Scientist: The target is a dUTP diphosphatase from Clostridia, or possibly one domain of it: MIYFAKMNDKAILPSKRVEDAGYDIYACCDDIAIATGETKLIPTGIASAFSDDYVAIIKERSSLGKLGLGVRGGVIDSGYRGEWKIAMTNHSNQDIVISTKKAIVQCIFVEVPKIKVQEIEYNDLLKIKSERGVGGFGSSGK

The starting design is an 87-residue minibinder: QRRREEDEDDERRRRINRLLKESGLVKEVEHRHDDDGDDGSPEVRVTDDDDGKTAIFLVDGDGDDEDIVASILRKVRLLRRRRRRRR

Predicted starting complex, target first:
Amino acid sequence: MIYFAKMNDKAILPSKRVEDAGYDIYACCDDIAIATGETKLIPTGIASAFSDDYVAIIKERSSLGKLGLGVRGGVIDSGYRGEWKIAMTNHSNQDIVISTKKAIVQCIFVEVPKIKVQEIEYNDLLKIKSERGVGGFGSSGK
Amino acid sequence: QRRREEDEDDERRRRINRLLKESGLVKEVEHRHDDDGDDGSPEVRVTDDDDGKTAIFLVDGDGDDEDIVASILRKVRLLRRRRRRRR
Repeated sequence: MIYFAKMNDKAILPSKRVEDAGYDIYACCDDIAIATGETKLIPTGIASAFSDDYVAIIKERSSLGKLGLGVRGGVIDSGYRGEWKIAMTNHSNQDIVISTKKAIVQCIFVEVPKIKVQEIEYNDLLKIKSERGVGGFGSSGK
Repeated sequence: QRRREEDEDDERRRRINRLLKESGLVKEVEHRHDDDGDDGSPEVRVTDDDDGKTAIFLVDGDGDDEDIVASILRKVRLLRRRRRRRR
């Protein structure tokens, strides 16, 4: 069960169509101007509650991503009860103004495995079989 | 019937553009829909008559034509104030 609450009567609840993976997240704010290179927090007027088996991941909608609006951060913990505020950076060469009720980003829910974490010495780590080894991006161990 | 709705939408856009240009604050206006696979919230690209700079307004498009025009002009004035302060 995922709960969303409106923190004021102007907020819009997140929603999605059946086949969409992501919930649309709507701005709830006075006009916010974002200049080139600027990062702004966009209020949404919503808060959430959901099982600690999940995390909410904020992602760009493709239309705004094409304009050069990028999301910063975007990990919403299951226990966070505060307002969802979306950090966005304008990487375009044009000022962008976001108005209230605009669908600005999307949110997907991902299962979070409950895995124990244990420290291991690096020399012992290297004994664990790996095809990638210490290889970097675009190379298979080279 | 769909063509009739498209013709009415085109006429509405032309009326809004005319009112915006008559304001003396903008010289070019372009309306677009996003491509997220639905008729999502429109975007409006505006060229400011004062400095020739463009901006993108991410709007929901609700309201009558005069409310939409007033909203866009408020955003133009907001950007003009911010740009002057940054100089």

How does it sit on the target?

Colleague: All the structures and binding effects we discuss are computed predictions rather than measurements. The binder's third strand pairs with a target strand, its I56 and L58 making backbone hydrogen bonds to target D95, V97 and S99. Alongside, the second helix forms salt bridges from K75, R82 and R83 to target D31, E38 and D95, respectively. An acidic binder stretch, D34 to D36, meets target R61, K66 and K102.

Scientist: With that as our template, what happens with S to Q at position 41, in the second strand, and L to S at position 79, in the second helix?

Colleague: The pair is strongly disfavored by the calculation. Binder S41 has a backbone hydrogen bond to target K102, and L79 rests against target D95 and V97. The new design has no reliable pose. Serine may sacrifice leucine's nonpolar contact, but either change could be responsible.

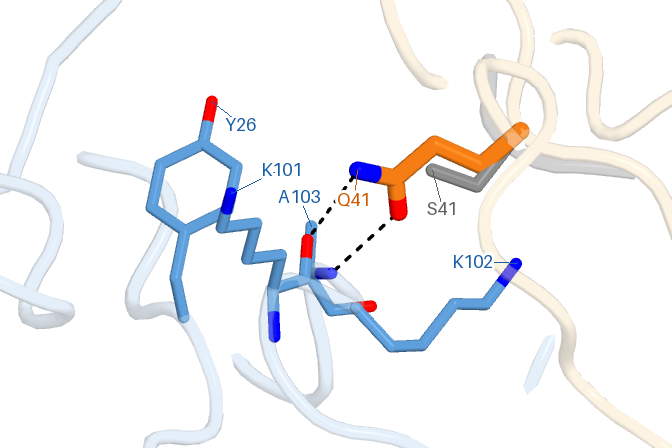
S to Q at position 41 near target Y26, K101, K102 and A103, with the old side chain gray, the new one orange and target residues blue. Each close-up shows one of several predicted models, with close polar atoms joined by dashes; a bond that most other predictions lack is treated as absent in the text.

Scientist: What about D to L at position 36, in the acidic loop?

Colleague: It is predicted to bind more weakly. Binder D36 lies against target R61 and hydrogen-bonds to target S62 and S63. Leucine's side chain cannot make those bonds, a plausible cause, although its placement is uncertain.

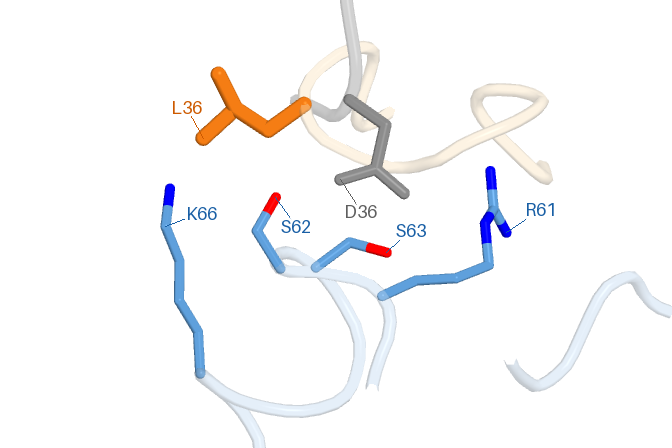
D to L at position 36, overlaid on the template's pose, with target R61, S62, S63 and K66.

Scientist: And L to Y at position 79?

Colleague: That is predicted to be tolerated, with no clear gain, so the template stays. Tyrosine keeps the packing against target D95 and V97 and adds a hydrogen bond to D95. Some packing elsewhere is lost, including binder K75 against V97, which may offset the new bond.

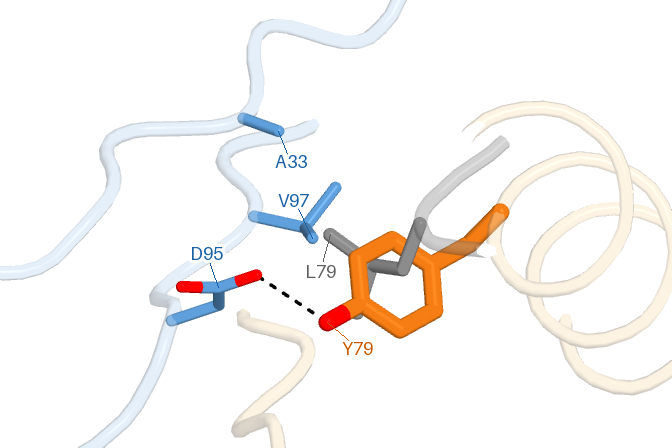
L to Y at position 79, with target A33, D95 and V97.

Scientist: How does I to V at position 56, in the third strand, fare?

Colleague: The calculation disfavors it. Besides pairing through its backbone, binder I56 nestles against target L67 and Q94. The shorter valine may fill that space less well, though there is no dependable pose to confirm it.

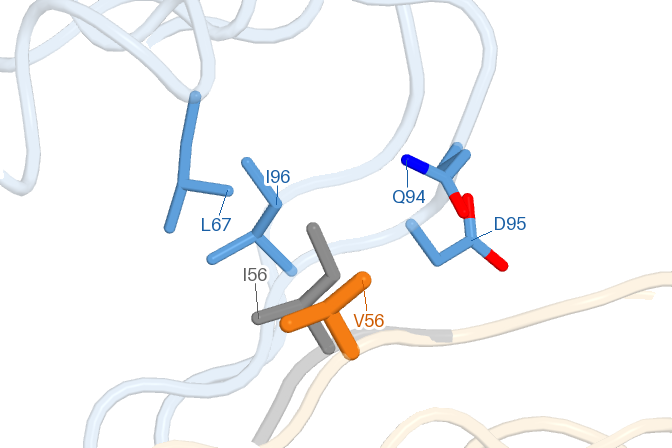
I to V at position 56, with target L67, Q94, D95 and I96.

Scientist: What does L to H at position 78, in the second helix, do?

Colleague: It is predicted to be damaging. Binder L78 leans on target D31, and the histidine design cannot be placed with confidence. A flat, polar ring may be a poor substitute for leucine's packing, even beside an acidic residue.

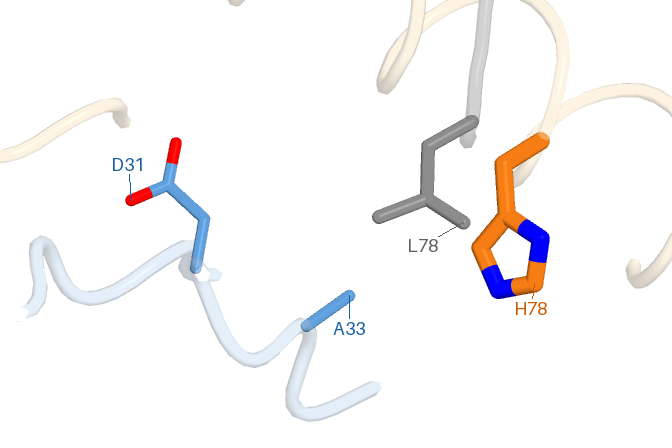
L to H at position 78, with target D31 and A33.

Scientist: And P to S at position 42, in the second strand?

Colleague: Weaker binding is predicted. Binder P42 only grazes target K102, and the new pose is uncertain, so contacts explain little. Proline restricts the backbone and may help hold this strand's shape.

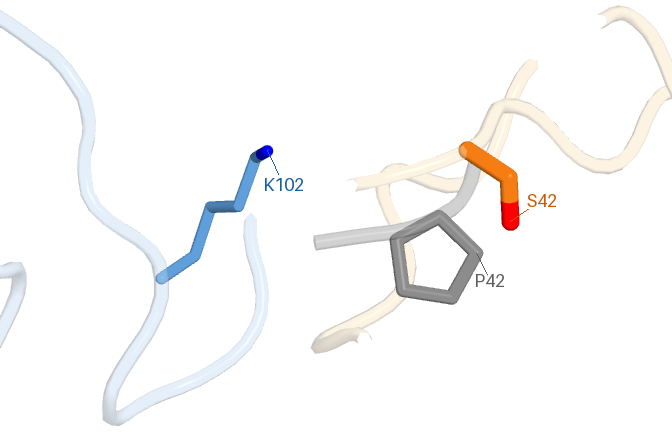
P to S at position 42, with target K102.

Scientist: What about L to Y at position 78 with R to M at position 83, both in the second helix?

Colleague: This design is predicted to bind much more weakly. In the template, L78 contacts target D31 and R83 pairs with target D95. No trustworthy pose emerges. Methionine cannot keep the salt bridge, but its effect cannot be separated from tyrosine's.

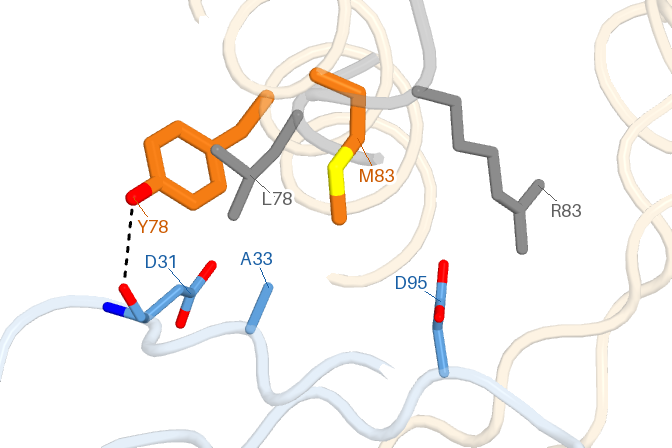
L to Y at position 78 and R to M at position 83, with target D31, A33 and D95.

Scientist: How about P to K at position 42?

Colleague: It is disfavored by the calculation. The light contact with target K102 gives way to an unresolved pose. Repulsion between lysines is conceivable, but neutral serine also loses ground, so losing proline's rigidity fits both designs better.

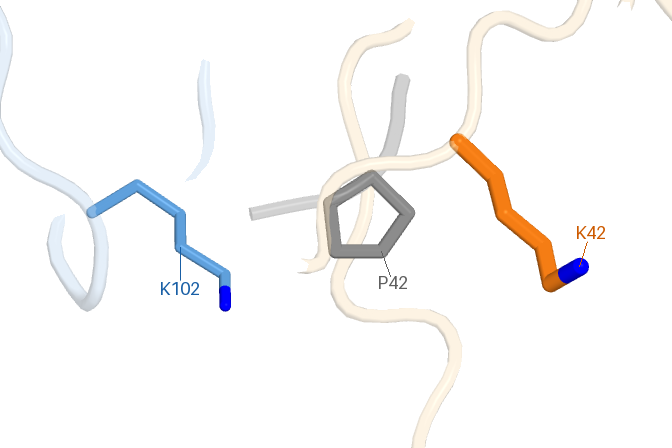
P to K at position 42, with target K102.

Scientist: What follows from D to N at loop position 60 with R to E at position 83?

Colleague: Together they are predicted to be very damaging. Binder D60 sits against target K101, while binder R83 forms a salt bridge with target D95. Glutamate could turn that attraction into repulsion, but with a double change and no reliable pose, this is only an inference.

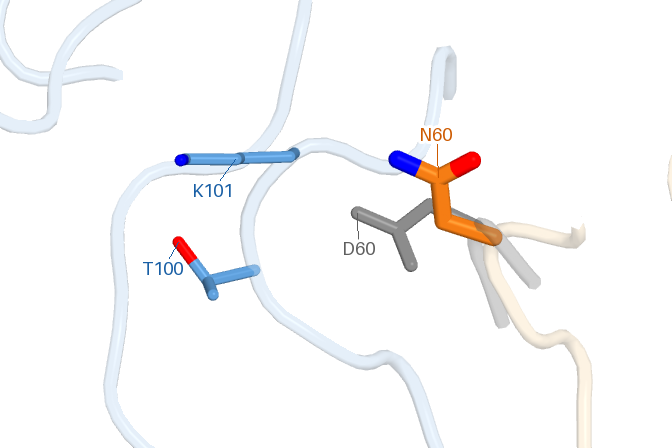
D to N at position 60, with target T100 and K101.

Scientist: And R to K at position 12, in the first helix, with R to I at position 82, in the second?

Colleague: The pair is favored by the calculation, and both changes enter the template. Position 12 has no lasting target contact with either side chain. Binder R82 touches target A33 and pairs with E38, but also lies near the target's positive K40, whereas isoleucine merely brushes A33. Relief from repulsion may outweigh the lost salt bridge, though neither change is tested alone.

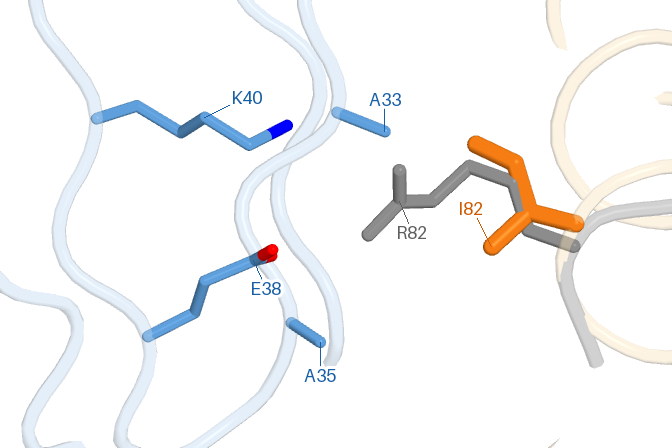
R to I at position 82, with target A33, A35, E38 and K40.

Scientist: What happens with K to E at position 75, in the second helix?

Colleague: Much weaker binding is predicted. Binder K75 packs against target D31 and V97, forms a salt bridge with D31 and hydrogen-bonds to target S99. The new pose is uncertain, but glutamate would presumably repel the aspartate that lysine attracts.

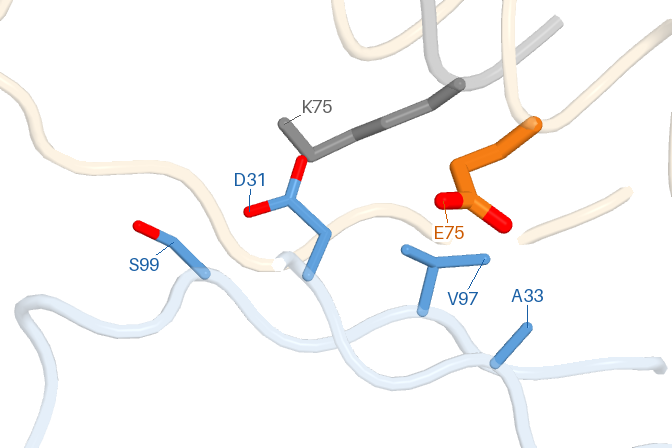
K to E at position 75, with target D31, A33, V97 and S99.

Scientist: How about D to Q at loop position 39 with L to D at position 78?

Colleague: The calculation strongly disfavors them. Glutamine removes a like charge near target D24 but gives up the salt bridge to target R61. Aspartate at 78 loses leucine's contact with target D31, and binder K75 loses its hydrogen bond to target S99. A new salt bridge from binder R74 to D31 apparently cannot compensate, and either change may carry the cost.

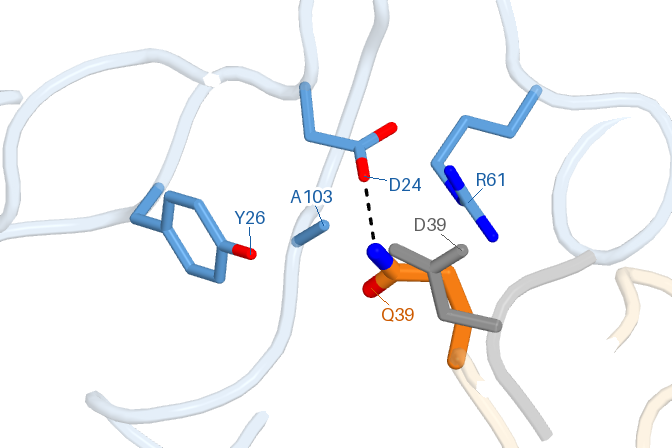
D to Q at position 39, with target D24, Y26, R61 and A103.

Scientist: And V to F at position 59, just after the third strand?

Colleague: This design is predicted to bind more tightly and becomes the template. Both side chains only skim target S99 and K102, so direct contacts do not explain it. Nearby, binder I56 gains contact with target I96, and binder L58 trades target I98 for L67. Phenylalanine may act indirectly by adjusting how the strand sits.

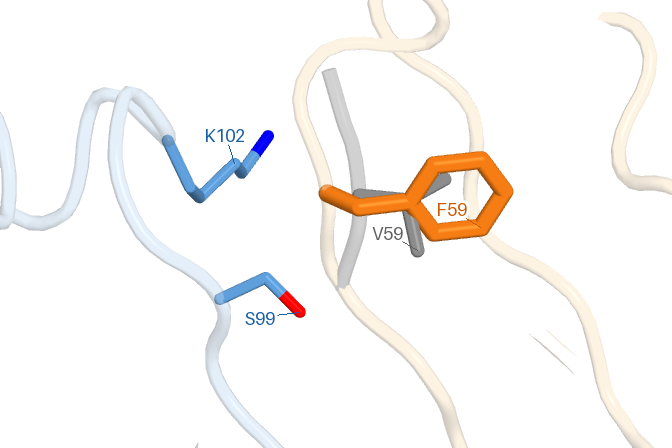
V to F at position 59, with target S99 and K102.

Scientist: What does D to V at position 39 do?

Colleague: It is predicted to be damaging. The salt bridge to target R61 disappears, and valine finds no lasting contact, although binder D35 and T54 gain polar contacts with target K66 and Q94. Glutamine loses the same bridge, which suggests that negative charge is useful here.

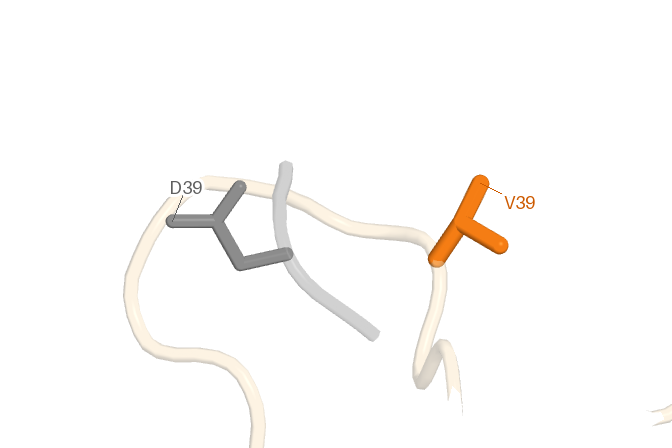
D to V at position 39, with the template overlaid on the new pose and no target residue near enough to draw.

Scientist: What about S to D at position 41 with T to I at position 54, in the third strand?

Colleague: That design is predicted to bind far more weakly. Aspartate turns a faint contact with target K102 into a salt bridge, while position 54 stays marginal near target Q94 and D95. The pose shifts, however: binder K53 and A55 make new backbone bonds, binder D39 loses target R61, and binder E43 leaves target L67. The rearrangement may cost more than the new bonds return, and it cannot be assigned to either change.

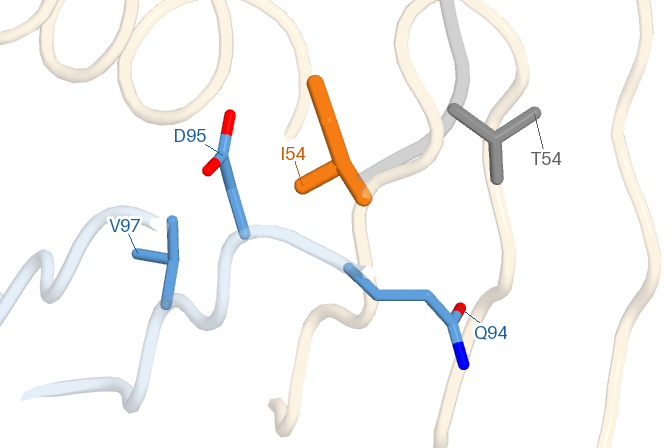
T to I at position 54, with target Q94, D95 and V97.

Scientist: And D to N at position 60 alone?

Colleague: It is predicted to be tolerated, leaving binding about the same, and the template keeps aspartate. Asparagine rests against target K101 just as aspartate does, so that contact does not seem to need a charge.

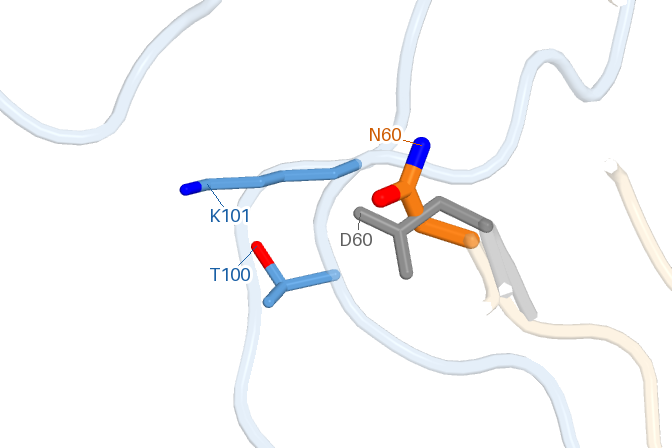
D to N at position 60, with target T100 and K101.

Scientist: How does D to A at position 38, in the acidic loop, fare?

Colleague: It is predicted to be advantageous and joins the template. Aspartate has only glancing contact with target R17 and R61, and alanine only with R17. Elsewhere, binder L79 gains packing against target D95, while binder R45 loses a hydrogen bond to target Q94. The contacts give no clear cause, though shedding an unpaired charge may ease repulsion within the loop.

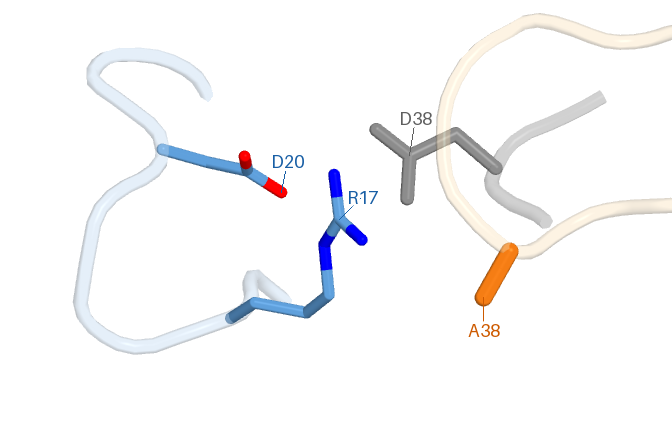
D to A at position 38, with target R17 and D20.

Scientist: What about L to R at position 79?

Colleague: The calculation disfavors it. Arginine gains a salt bridge to target D95 but loses leucine's packing against target V97. The tolerated tyrosine keeps that packing, so covering V97 seems to matter more than adding a charge pair.

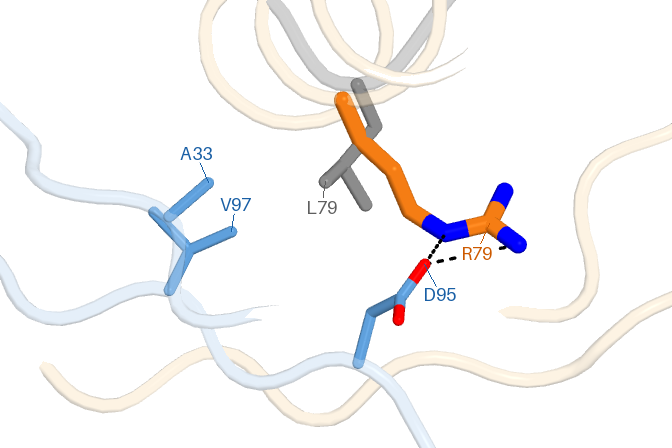
L to R at position 79, with target A33, D95 and V97.

Scientist: And R to E at position 83 alone?

Colleague: It is predicted to bind more weakly. The salt bridge to target D95 is lost, and glutamate makes no stable contact in its place. Since D to N at position 60 is tolerated, this charge reversal is the likelier liability in their earlier pairing, although the templates differ.

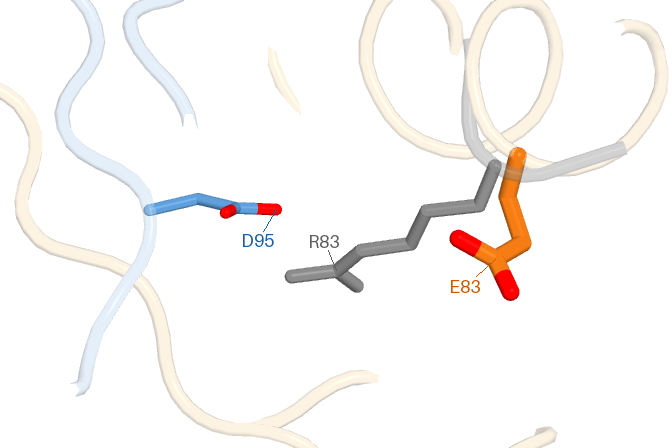
R to E at position 83, with target D95.

Scientist: Which design comes out best overall?

Colleague: The current template, which carries R to K at position 12, D to A at position 38, V to F at position 59 and R to I at position 82. It is strongly favored over the start by the calculation, and its interface is predicted with confidence. Its sequence is: QRRREEDEDDEKRRRINRLLKESGLVKEVEHRHDDDGADGSPEVRVTDDDDGKTAIFLFDGDGDDEDIVASILRKVRLLRRIRRRRR

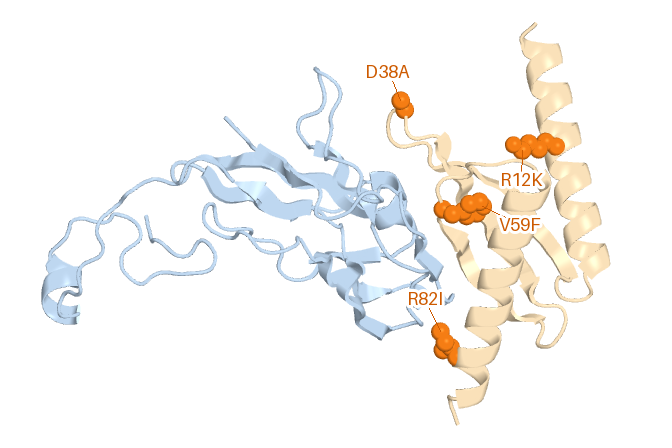
The whole final complex, with the target pale blue, the binder pale orange and side chains that differ from the start as orange spheres.

Scientist: So what does this target want from a binder?

Colleague: The predictions favor a strand paired with target D95, V97 and S99, carrying large nonpolar side chains at binder positions 56 and 58, with isoleucine preferred to valine at 56. On the helix, they favor positive K75 and R83 facing target D31 and D95, leucine at 78, and leucine or tyrosine at 79 to cover target V97. In the loop, they favor binder D36 and D39 near target R61, with D34 and D35 supplying further modelled salt bridges.

At the margins, they prefer proline at binder position 42, phenylalanine at 59 and alanine at 38, with isoleucine at 82 supported only alongside lysine at 12. They argue against reversing the charges at 75 or 83, making 36 or 39 nonpolar, and gaining a salt bridge at the expense of existing packing.